The target is a DUF732 domain-containing protein.

Target sequence: MRRALSAALITLALAGCSAPSQSEPQPTTTESKPAVPKVTEEQSADLLKRISPVAPKFTQEEIATNSRYVCAAILQGGSDKALVATVVKHFNRADDPIADTEAAGVVEAIRANGFCQENGAS

Starting nanobody, numbered sequentially rather than by an antibody scheme: QVQLVESGGGLVQAEGSLRLSCLVSGDAISKHKVGWYRQAPGKQREFVARISFNGVTVYADSVRGRFTISKDNSKKTLYLQMGSLQPEDTAVYYCRLIPPDDYWGQGTQVTVSS

Here is the predicted structure of the unmutated complex.
């Protein structure tokens, strides 16, 4: 099949991971994705305490998960406006809309919590 | 258990004004978001306005510039000042306390005649 190159290329996209080189400088991934820190139980309890007054309909687990999305935007160097928009995307409810000033407060709560600290991480 | 009691509804002519009040039991009004919602006949309940524990307000687009939400923590009372009322504002208005577990008042009827 003249797709041997394309089949080998598809298999090579996988086979590039199976190269016979025994020195293993394992390249991780070809897509750029930010490394987002995990939230410890202590950190998630602190996030709940700081954020629940603004977003009371969210559980501790939801707050921790949504805070990681905001952290991804922080680590990508998002502007204040972009960070506020990210908070609104994840914490807004039609029956309890979040104001931009409240969303800015959520960004500051995430910074103050400290889980979102990755020097040189990406 | 939190109790909410609305008052101030009634019949008013178009372009008129009305002030709703909601008495909130205990200290809940100082600790939580509180707001106003409304349900017109045959419609789903919709957001009108809310005020956070620290005074930050949000309004639905349909009422922005005509309605003003406020509260007095010492009187345990939430207010909605409604101005430039239109027939489309006819609804039952509900007070809501927005902690993780919601509390609702019984509602007060507002009828705007054309």
């Amino acid at each position: 099949m003249r797709r041997a190159l394309s089949a080998a290329l598809i298999t090579l996209a996988l086979a590039g991971c199976s190269a016979p080189s025994q020195s293993e400088p394992q390249p991780t991934t070809t897509e750029s994705k930010p490394a987002v820190p995990k939230v410890t139980e202590e950190q998630s309890a602190d996030l709940l305490k700081r954020i629940s007054p603004v977003a009371p309909k969210f559980t501790q687990e939801e707050i921790a998960t949504n805070s990681r999305y905001v952290c991804a935007a922080i680590l990508q160097g998002g502007s204040d406006k972009a960070l506020v928009a990210t908070v609104v995307k994840h914490f807004n409810r039609a029956d309890d809309p979040i104001a931009d000033t409240e969303a800015a407060g959520v960004v500051e709560a995430i910074r103050a919590n400290g889980f979102c600290q990755e020097n040189g991480a990406s | 258990q939190v109790q909410l009691v609305e008052s101030g509804g009634g019949l008013v002519q178009a372009e008129g004004s009305l002030r709703l009040s909601c008495l909130v039991s205990g200290d809940a009004i100082s600790k939580h978001k509180v707001g106003w919602y409304r349900q017109a006949p045959g419609k789903q309940r919709e957001f009108v306005a809310r005020i956070s524990f620290n005074g930050v307000t949000v309004y639905a687009d349909s009422v922005r510039g005509r309605f003003t939400i406020s509260k007095d923590n010492s009187k345990k009372t939430l207010y909605l000042q409604m101005g430039s009322l239109q027939p489309e504002d006819t609804a039952v208005y509900y007070c809501r306390l927005i902690p993780p577990d919601d509390y609702w008042g019984q509602g007060t009827q507002v009828t705007v005649s054309s």

All structures and effects of substitutions described here come from computational prediction, not from measurement.

## Round 1: V56H

What happens when V56, in the nanobody's CDR2 loop, becomes histidine? V56H is computed to be strongly unfavorable relative to the parent, meaning the best design so far, which for now is the starting sequence.

In the parent, V56 rests against the target's E102. Histidine could in principle hydrogen-bond to a glutamate, but this variant has no reliably predicted binding position. The larger, more polar ring may simply fit poorly, and valine stays.

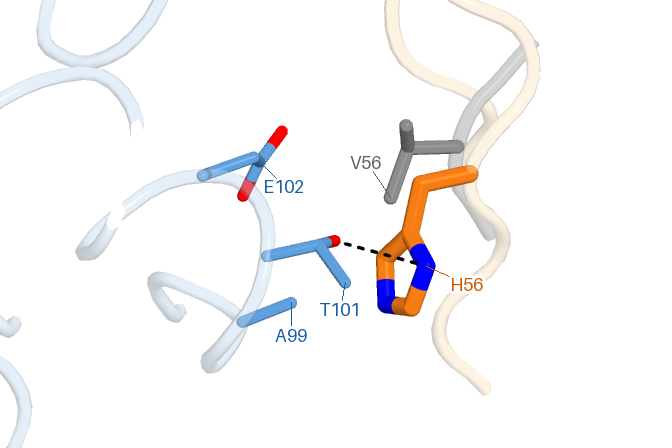
V56H, with the old side chain in gray, the new one in orange, and target residues A99, T101 and E102 in blue. Each close-up shows one of several predicted models, with close polar atoms joined by dashes; the text counts only contacts that most of the models share.

## Round 2: V56F

How does a nonpolar ring fare at the same position? V56F is also computed to be highly unfavorable, and it is dropped.

Phenylalanine keeps valine's hydrophobic character while adding considerable bulk beside the target's E102, and the modelled complex becomes uncertain. Hydrophobicity alone does not seem to be enough here.

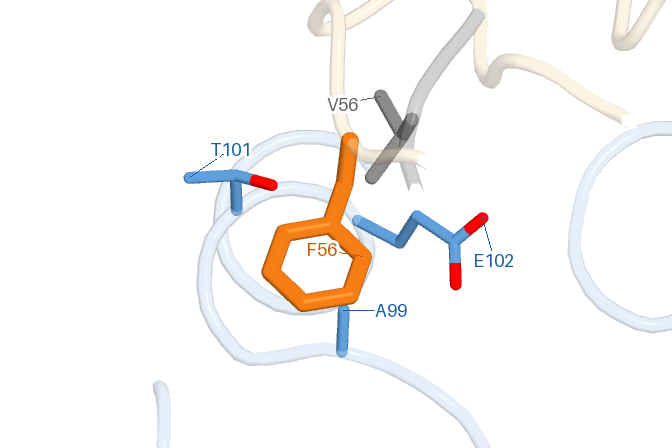
V56F beside A99, T101 and E102 of the target.

## Round 3: R50V

Can valine stand in for R50 in CDR2? The computed effect of R50V is very unfavorable, so the parent keeps its arginine.

R50 forms salt bridges with the target's D96 and E102 and donates a hydrogen bond to the backbone of target P97. Arginine's long reach and broad, positively charged tip let it serve several partners at once. Valine offers neither, which probably explains why no convincing complex emerges.

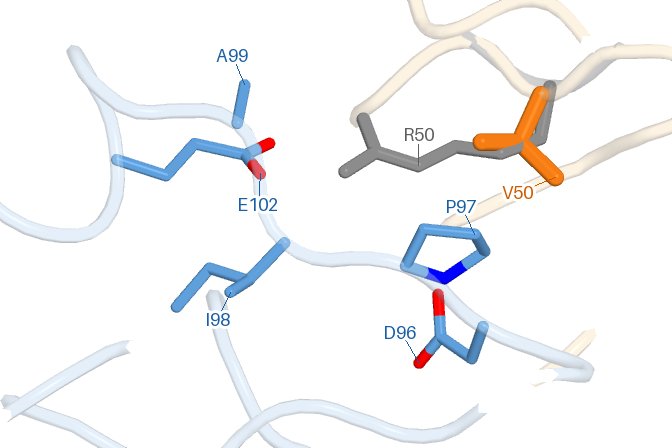
R50V with target residues D96, P97, I98, A99 and E102.

## Round 4: V56S

What about a small, polar residue at nanobody position 56? V56S is computed to be unfavorable by a wide margin and is discarded.

Serine is unlikely to crowd anything, yet the nanobody can no longer be placed with confidence. Excess bulk therefore cannot be the whole story at this position. Valine's compact nonpolar surface against target E102 may be useful in itself.

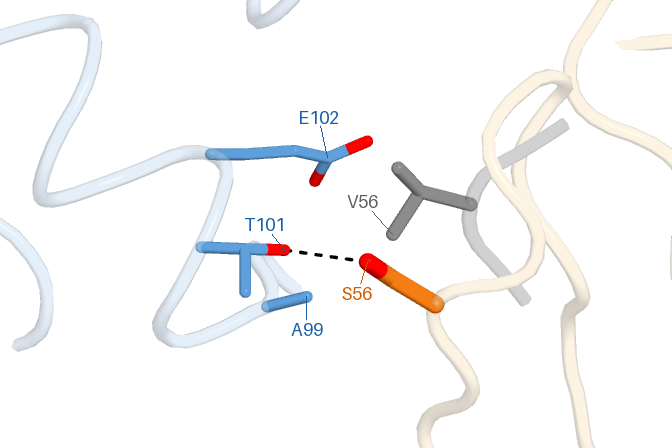
V56S near the target's A99, T101 and E102.

## Round 5: P100S

Does it matter if P100, in CDR3, becomes serine? P100S is computed to be roughly neutral, and the parent is retained.

The proline lies against the target's P56 and makes a backbone hydrogen bond with its K57. Serine holds no consistent contact with the target. Since that loss costs so little, these particular contacts may be dispensable.

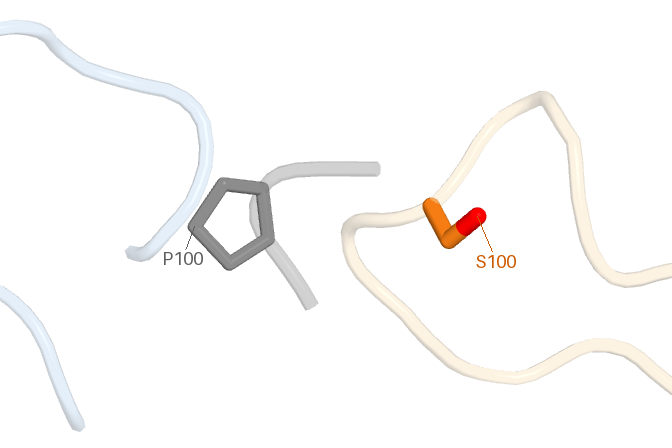
P100S in close-up, with no target residue near enough to be drawn.

## Round 6: S52H

What does histidine do in place of S52 in CDR2? The prediction for S52H is strongly unfavorable, and the substitution is not kept.

The parent's serine only grazes target E102. Histidine has more reach, but it leaves the binding geometry unresolved. One possible reason is that a rigid ring is hard to accommodate in this part of the loop.

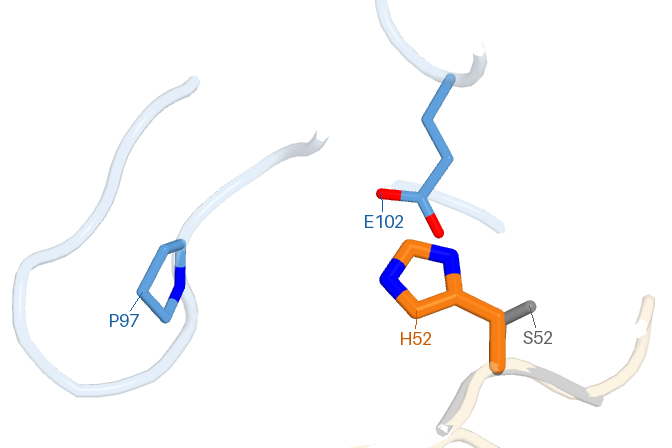
S52H with P97 and E102 of the target.

## Round 7: F53R

How does the design respond when F53 in CDR2 becomes arginine? F53R is computed to be much less favorable than the parent, which stays in place.

The nanobody's F53 sits against the target's P53, in a helix. Aromatic faces pair well with proline rings, and a flexible, charged side chain is probably a poor replacement. With arginine, there is no dependable model of the complex.

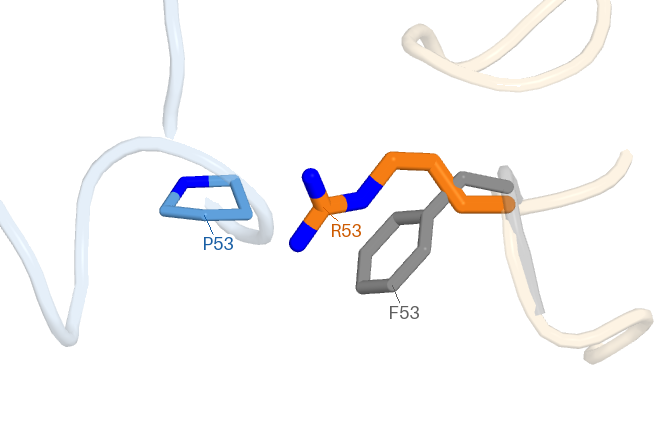
F53R next to the target's P53.

## Round 8: V58I

What does one extra carbon do at V58 in CDR2? V58I is computed to be unfavorable, though less severely than F53R, and valine is retained.

V58 touches both P97 and A99 in a target loop. Isoleucine keeps only the P97 contact, and the nanobody's framework residue Y37 also stops packing against target D95. The fit appears close enough that even a conservative substitution disturbs other contacts.

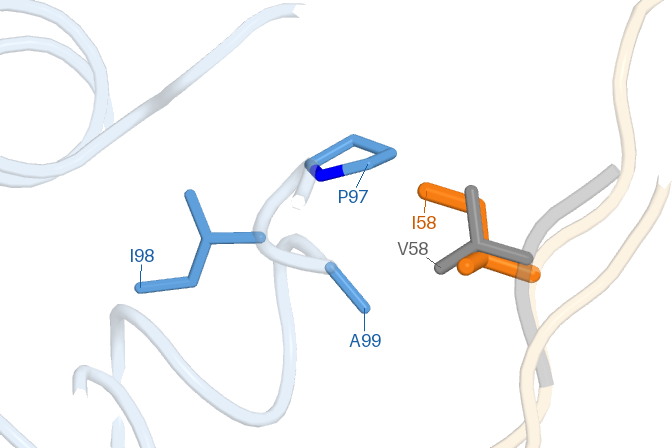
V58I alongside target residues P97, I98 and A99.

## Round 9: V56K

Does a positive charge suit nanobody position 56? V56K comes out as highly unfavorable in the prediction and is set aside.

Because V56 touches the target's E102, a salt bridge from lysine looks plausible on paper. Instead, no trustworthy arrangement of the two proteins is found. Histidine, phenylalanine, serine and lysine all fare badly here, which suggests that valine's size, branched shape and nonpolar character matter together.

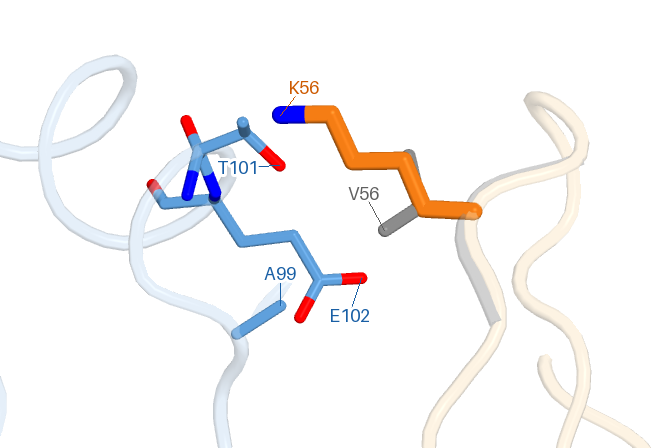
V56K with the target's A99, T101 and E102.

## Round 10: R50I

How does isoleucine compare with arginine at nanobody position 50? R50I is computed to be very unfavorable, leaving the parent unchanged.

Isoleucine fills more space than valine, but it still cannot pair with target D96 and E102 or offer a side-chain hydrogen bond to the P97 backbone. The predicted placement is again unreliable, consistent with a need for arginine's polar chemistry.

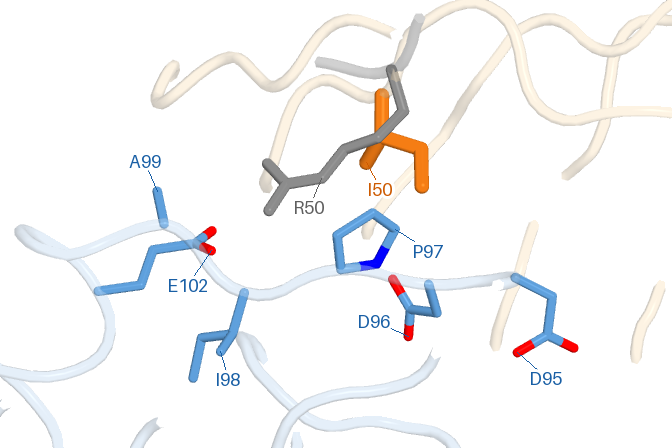
R50I beside target residues D95 through A99 and E102.

## Round 11: K33F

What follows when K33, in CDR1, becomes phenylalanine? A large unfavorable effect is computed for K33F, so lysine remains.

In the parent, K33 makes a salt bridge with target D96, hydrogen-bonds to the backbone of target V54, and lies against V54, P56 and D96. Phenylalanine might supply some packing, but it cannot make either polar interaction. That loss is a likely reason the variant has no well-defined binding mode.

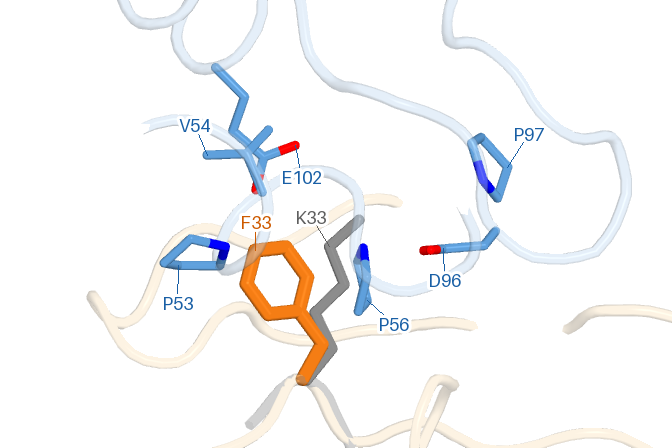
K33F among target residues including P53, V54, P56 and D96.

## Round 12: S52N

What does asparagine bring to position 52 in CDR2? S52N is computed to be favorable, and this variant becomes the parent.

Where serine only brushes the target's E102, asparagine forms a hydrogen bond with it. Its amide seems to provide the needed reach without the bulk of the histidine tried earlier. Elsewhere, the nanobody's I98 loses its packing against target K57, but the design still comes out ahead.

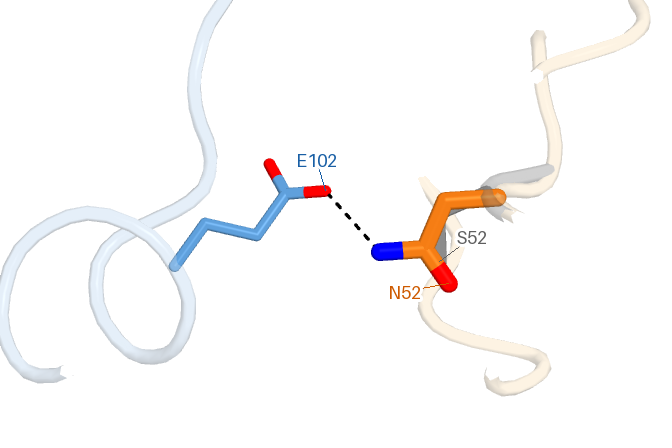
S52N and the target's E102.

## Round 13: R50L

With N52 in place, can leucine take over from the nanobody's R50? R50L is computed to be strongly unfavorable against the new parent and is not carried forward.

R50 still links target D96, E102 and the backbone of P97, and with leucine the prediction fails to settle on a credible complex. The added hydrogen bond from N52 apparently cannot cover for the missing arginine.

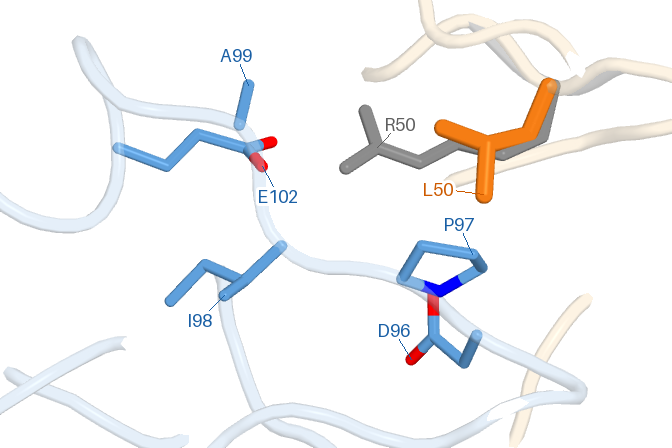
R50L near target residues D96 through A99 and E102.

## Round 14: F53W

What is the effect of a larger aromatic ring at nanobody position 53? The computed effect of F53W is favorable, and it joins S52N in the parent.

Phenylalanine contacts only the target's P53, whereas tryptophan covers both P53 and V54. The broader ring probably buries more of this nonpolar patch of helix. Together with F53R, this points to a preference for a wide aromatic surface.

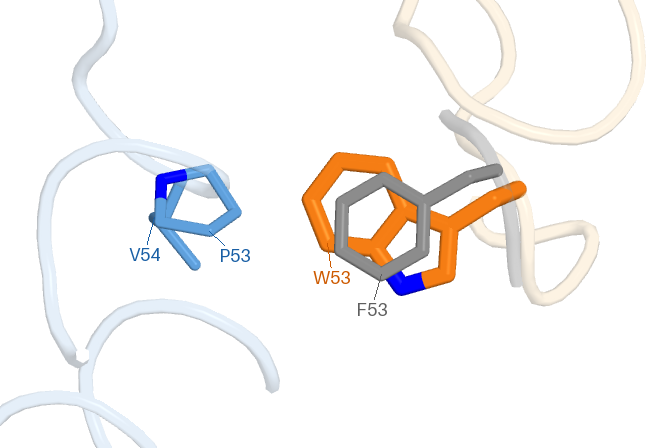
F53W with P53 and V54 of the target.

## Round 15: P100I

How does isoleucine fare at position 100 in CDR3? P100I is computed to be unfavorable, so proline stays.

The parent's backbone hydrogen bond to target K57 gives way to glancing contacts with K57 and D95. The nanobody's I98 and P99 gain packing against target D96 and P56, respectively. However, its R96 loses both a salt bridge and a hydrogen bond to target D95, and its D102 loses a salt bridge to target K57.

Serine was tolerated here in an earlier parent, so the cost probably comes less from removing proline than from isoleucine disturbing the loop's charged pairs.

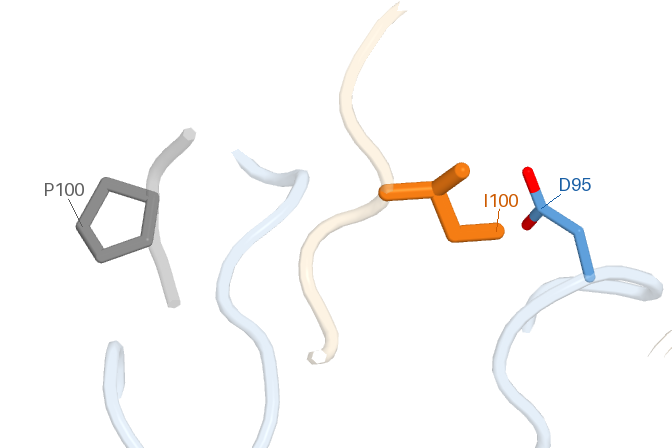
P100I with the target's D95.

## Round 16: V58T

Can threonine replace the similarly shaped V58 in CDR2? By a large margin, V58T is computed to be unfavorable, and the parent stands.

Threonine swaps one of valine's methyl groups for a hydroxyl, and confidence in the modelled complex is lost. Valine's partners, target P97 and A99, have nonpolar side chains, so the hydroxyl may give up water without gaining a hydrogen bond. Alongside V58I, this suggests that both size and polarity matter.

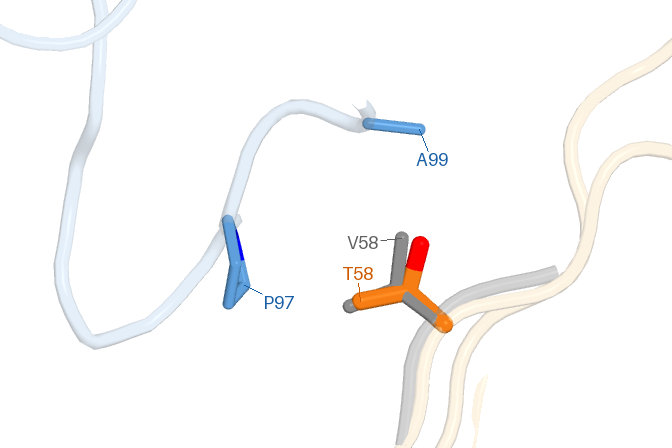
V58T beside target residues P97 and A99.

## Round 17: P99T

What changes when P99 in CDR3 becomes threonine? P99T is computed to be favorable and enters the parent along with S52N and F53W.

Proline makes only marginal contact with the target's P56 and K57, while T99 forms a backbone hydrogen bond with K57. Replacing proline frees a backbone NH and loosens the local geometry, either of which might enable that bond. The nanobody's K33 also shifts its packing from target D96 to P56, while keeping its salt bridge with D96.

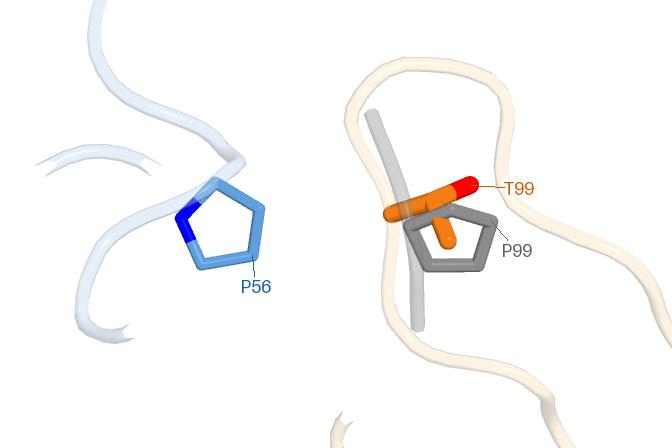
P99T next to the target's P56.

## Round 18: R50V

Does valine at nanobody position 50 behave differently in the S52N/F53W/P99T parent? R50V is once more computed to be strongly unfavorable, and arginine is kept.

In this parent, R50 makes a salt bridge with target E102 and a hydrogen bond to the backbone of target P97. Valine makes no lasting contact at all. In CDR3, I98 regains packing against target K57, while P100 loses it against target P56. The gains at other positions do not appear to make R50 expendable.

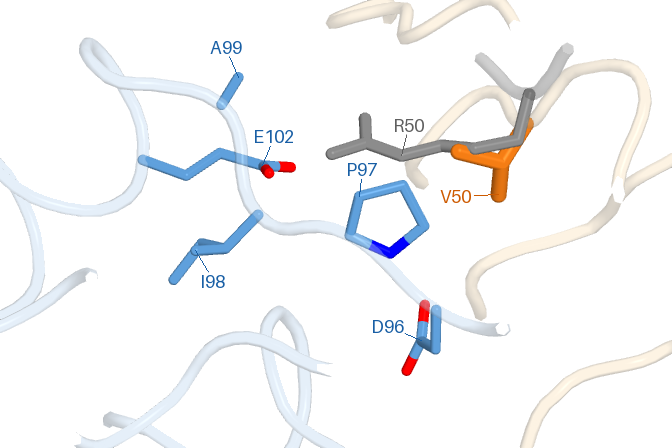
R50V alongside the target's D96, P97, I98, A99 and E102.

## What this target wants

The best design overall is S52N/F53W/P99T. It is computed to be far more favorable than the starting nanobody, and its interface is predicted with confidence.

Final sequence: QVQLVESGGGLVQAEGSLRLSCLVSGDAISKHKVGWYRQAPGKQREFVARINWNGVTVYADSVRGRFTISKDNSKKTLYLQMGSLQPEDTAVYYCRLITPDDYWGQGTQVTVSS

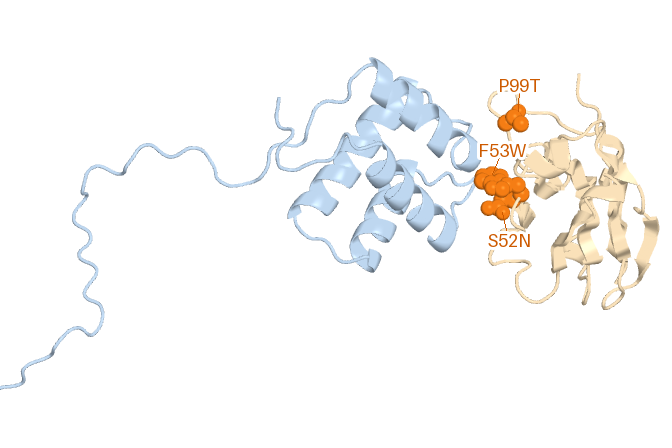
The whole final complex, with the target in pale blue, the nanobody in pale orange, and the side chains changed by S52N/F53W/P99T as orange spheres.

The predictions favor a binder that meets the target's acidic residues with positive charges and hydrogen-bond donors. The nanobody's K33 pairs with target D96, its R96 with D95, and its R50 with E102, and all three also hydrogen-bond to the target backbone. A modest amide at binder position 52 adds a further bond to E102. The evidence is strongest for R50, whereas the roles of R96, D102 and the framework residues Y37 and F47 rest on modelled contacts, since none is substituted.

For packing, the predictions favor a broad aromatic ring at binder position 53, over target P53 and V54, and compact valines at positions 56 and 58. In CDR3, they favor a backbone that can hydrogen-bond to target K57, as it does with T99, while the nanobody's D102 supplies the opposite charge.

They disfavor hydrophobic replacements for the binder's K33 or R50, histidine at 52, arginine at 53, larger or more polar residues at 56 and 58, and isoleucine at 100, where the added bulk appears to cost CDR3 its salt bridges.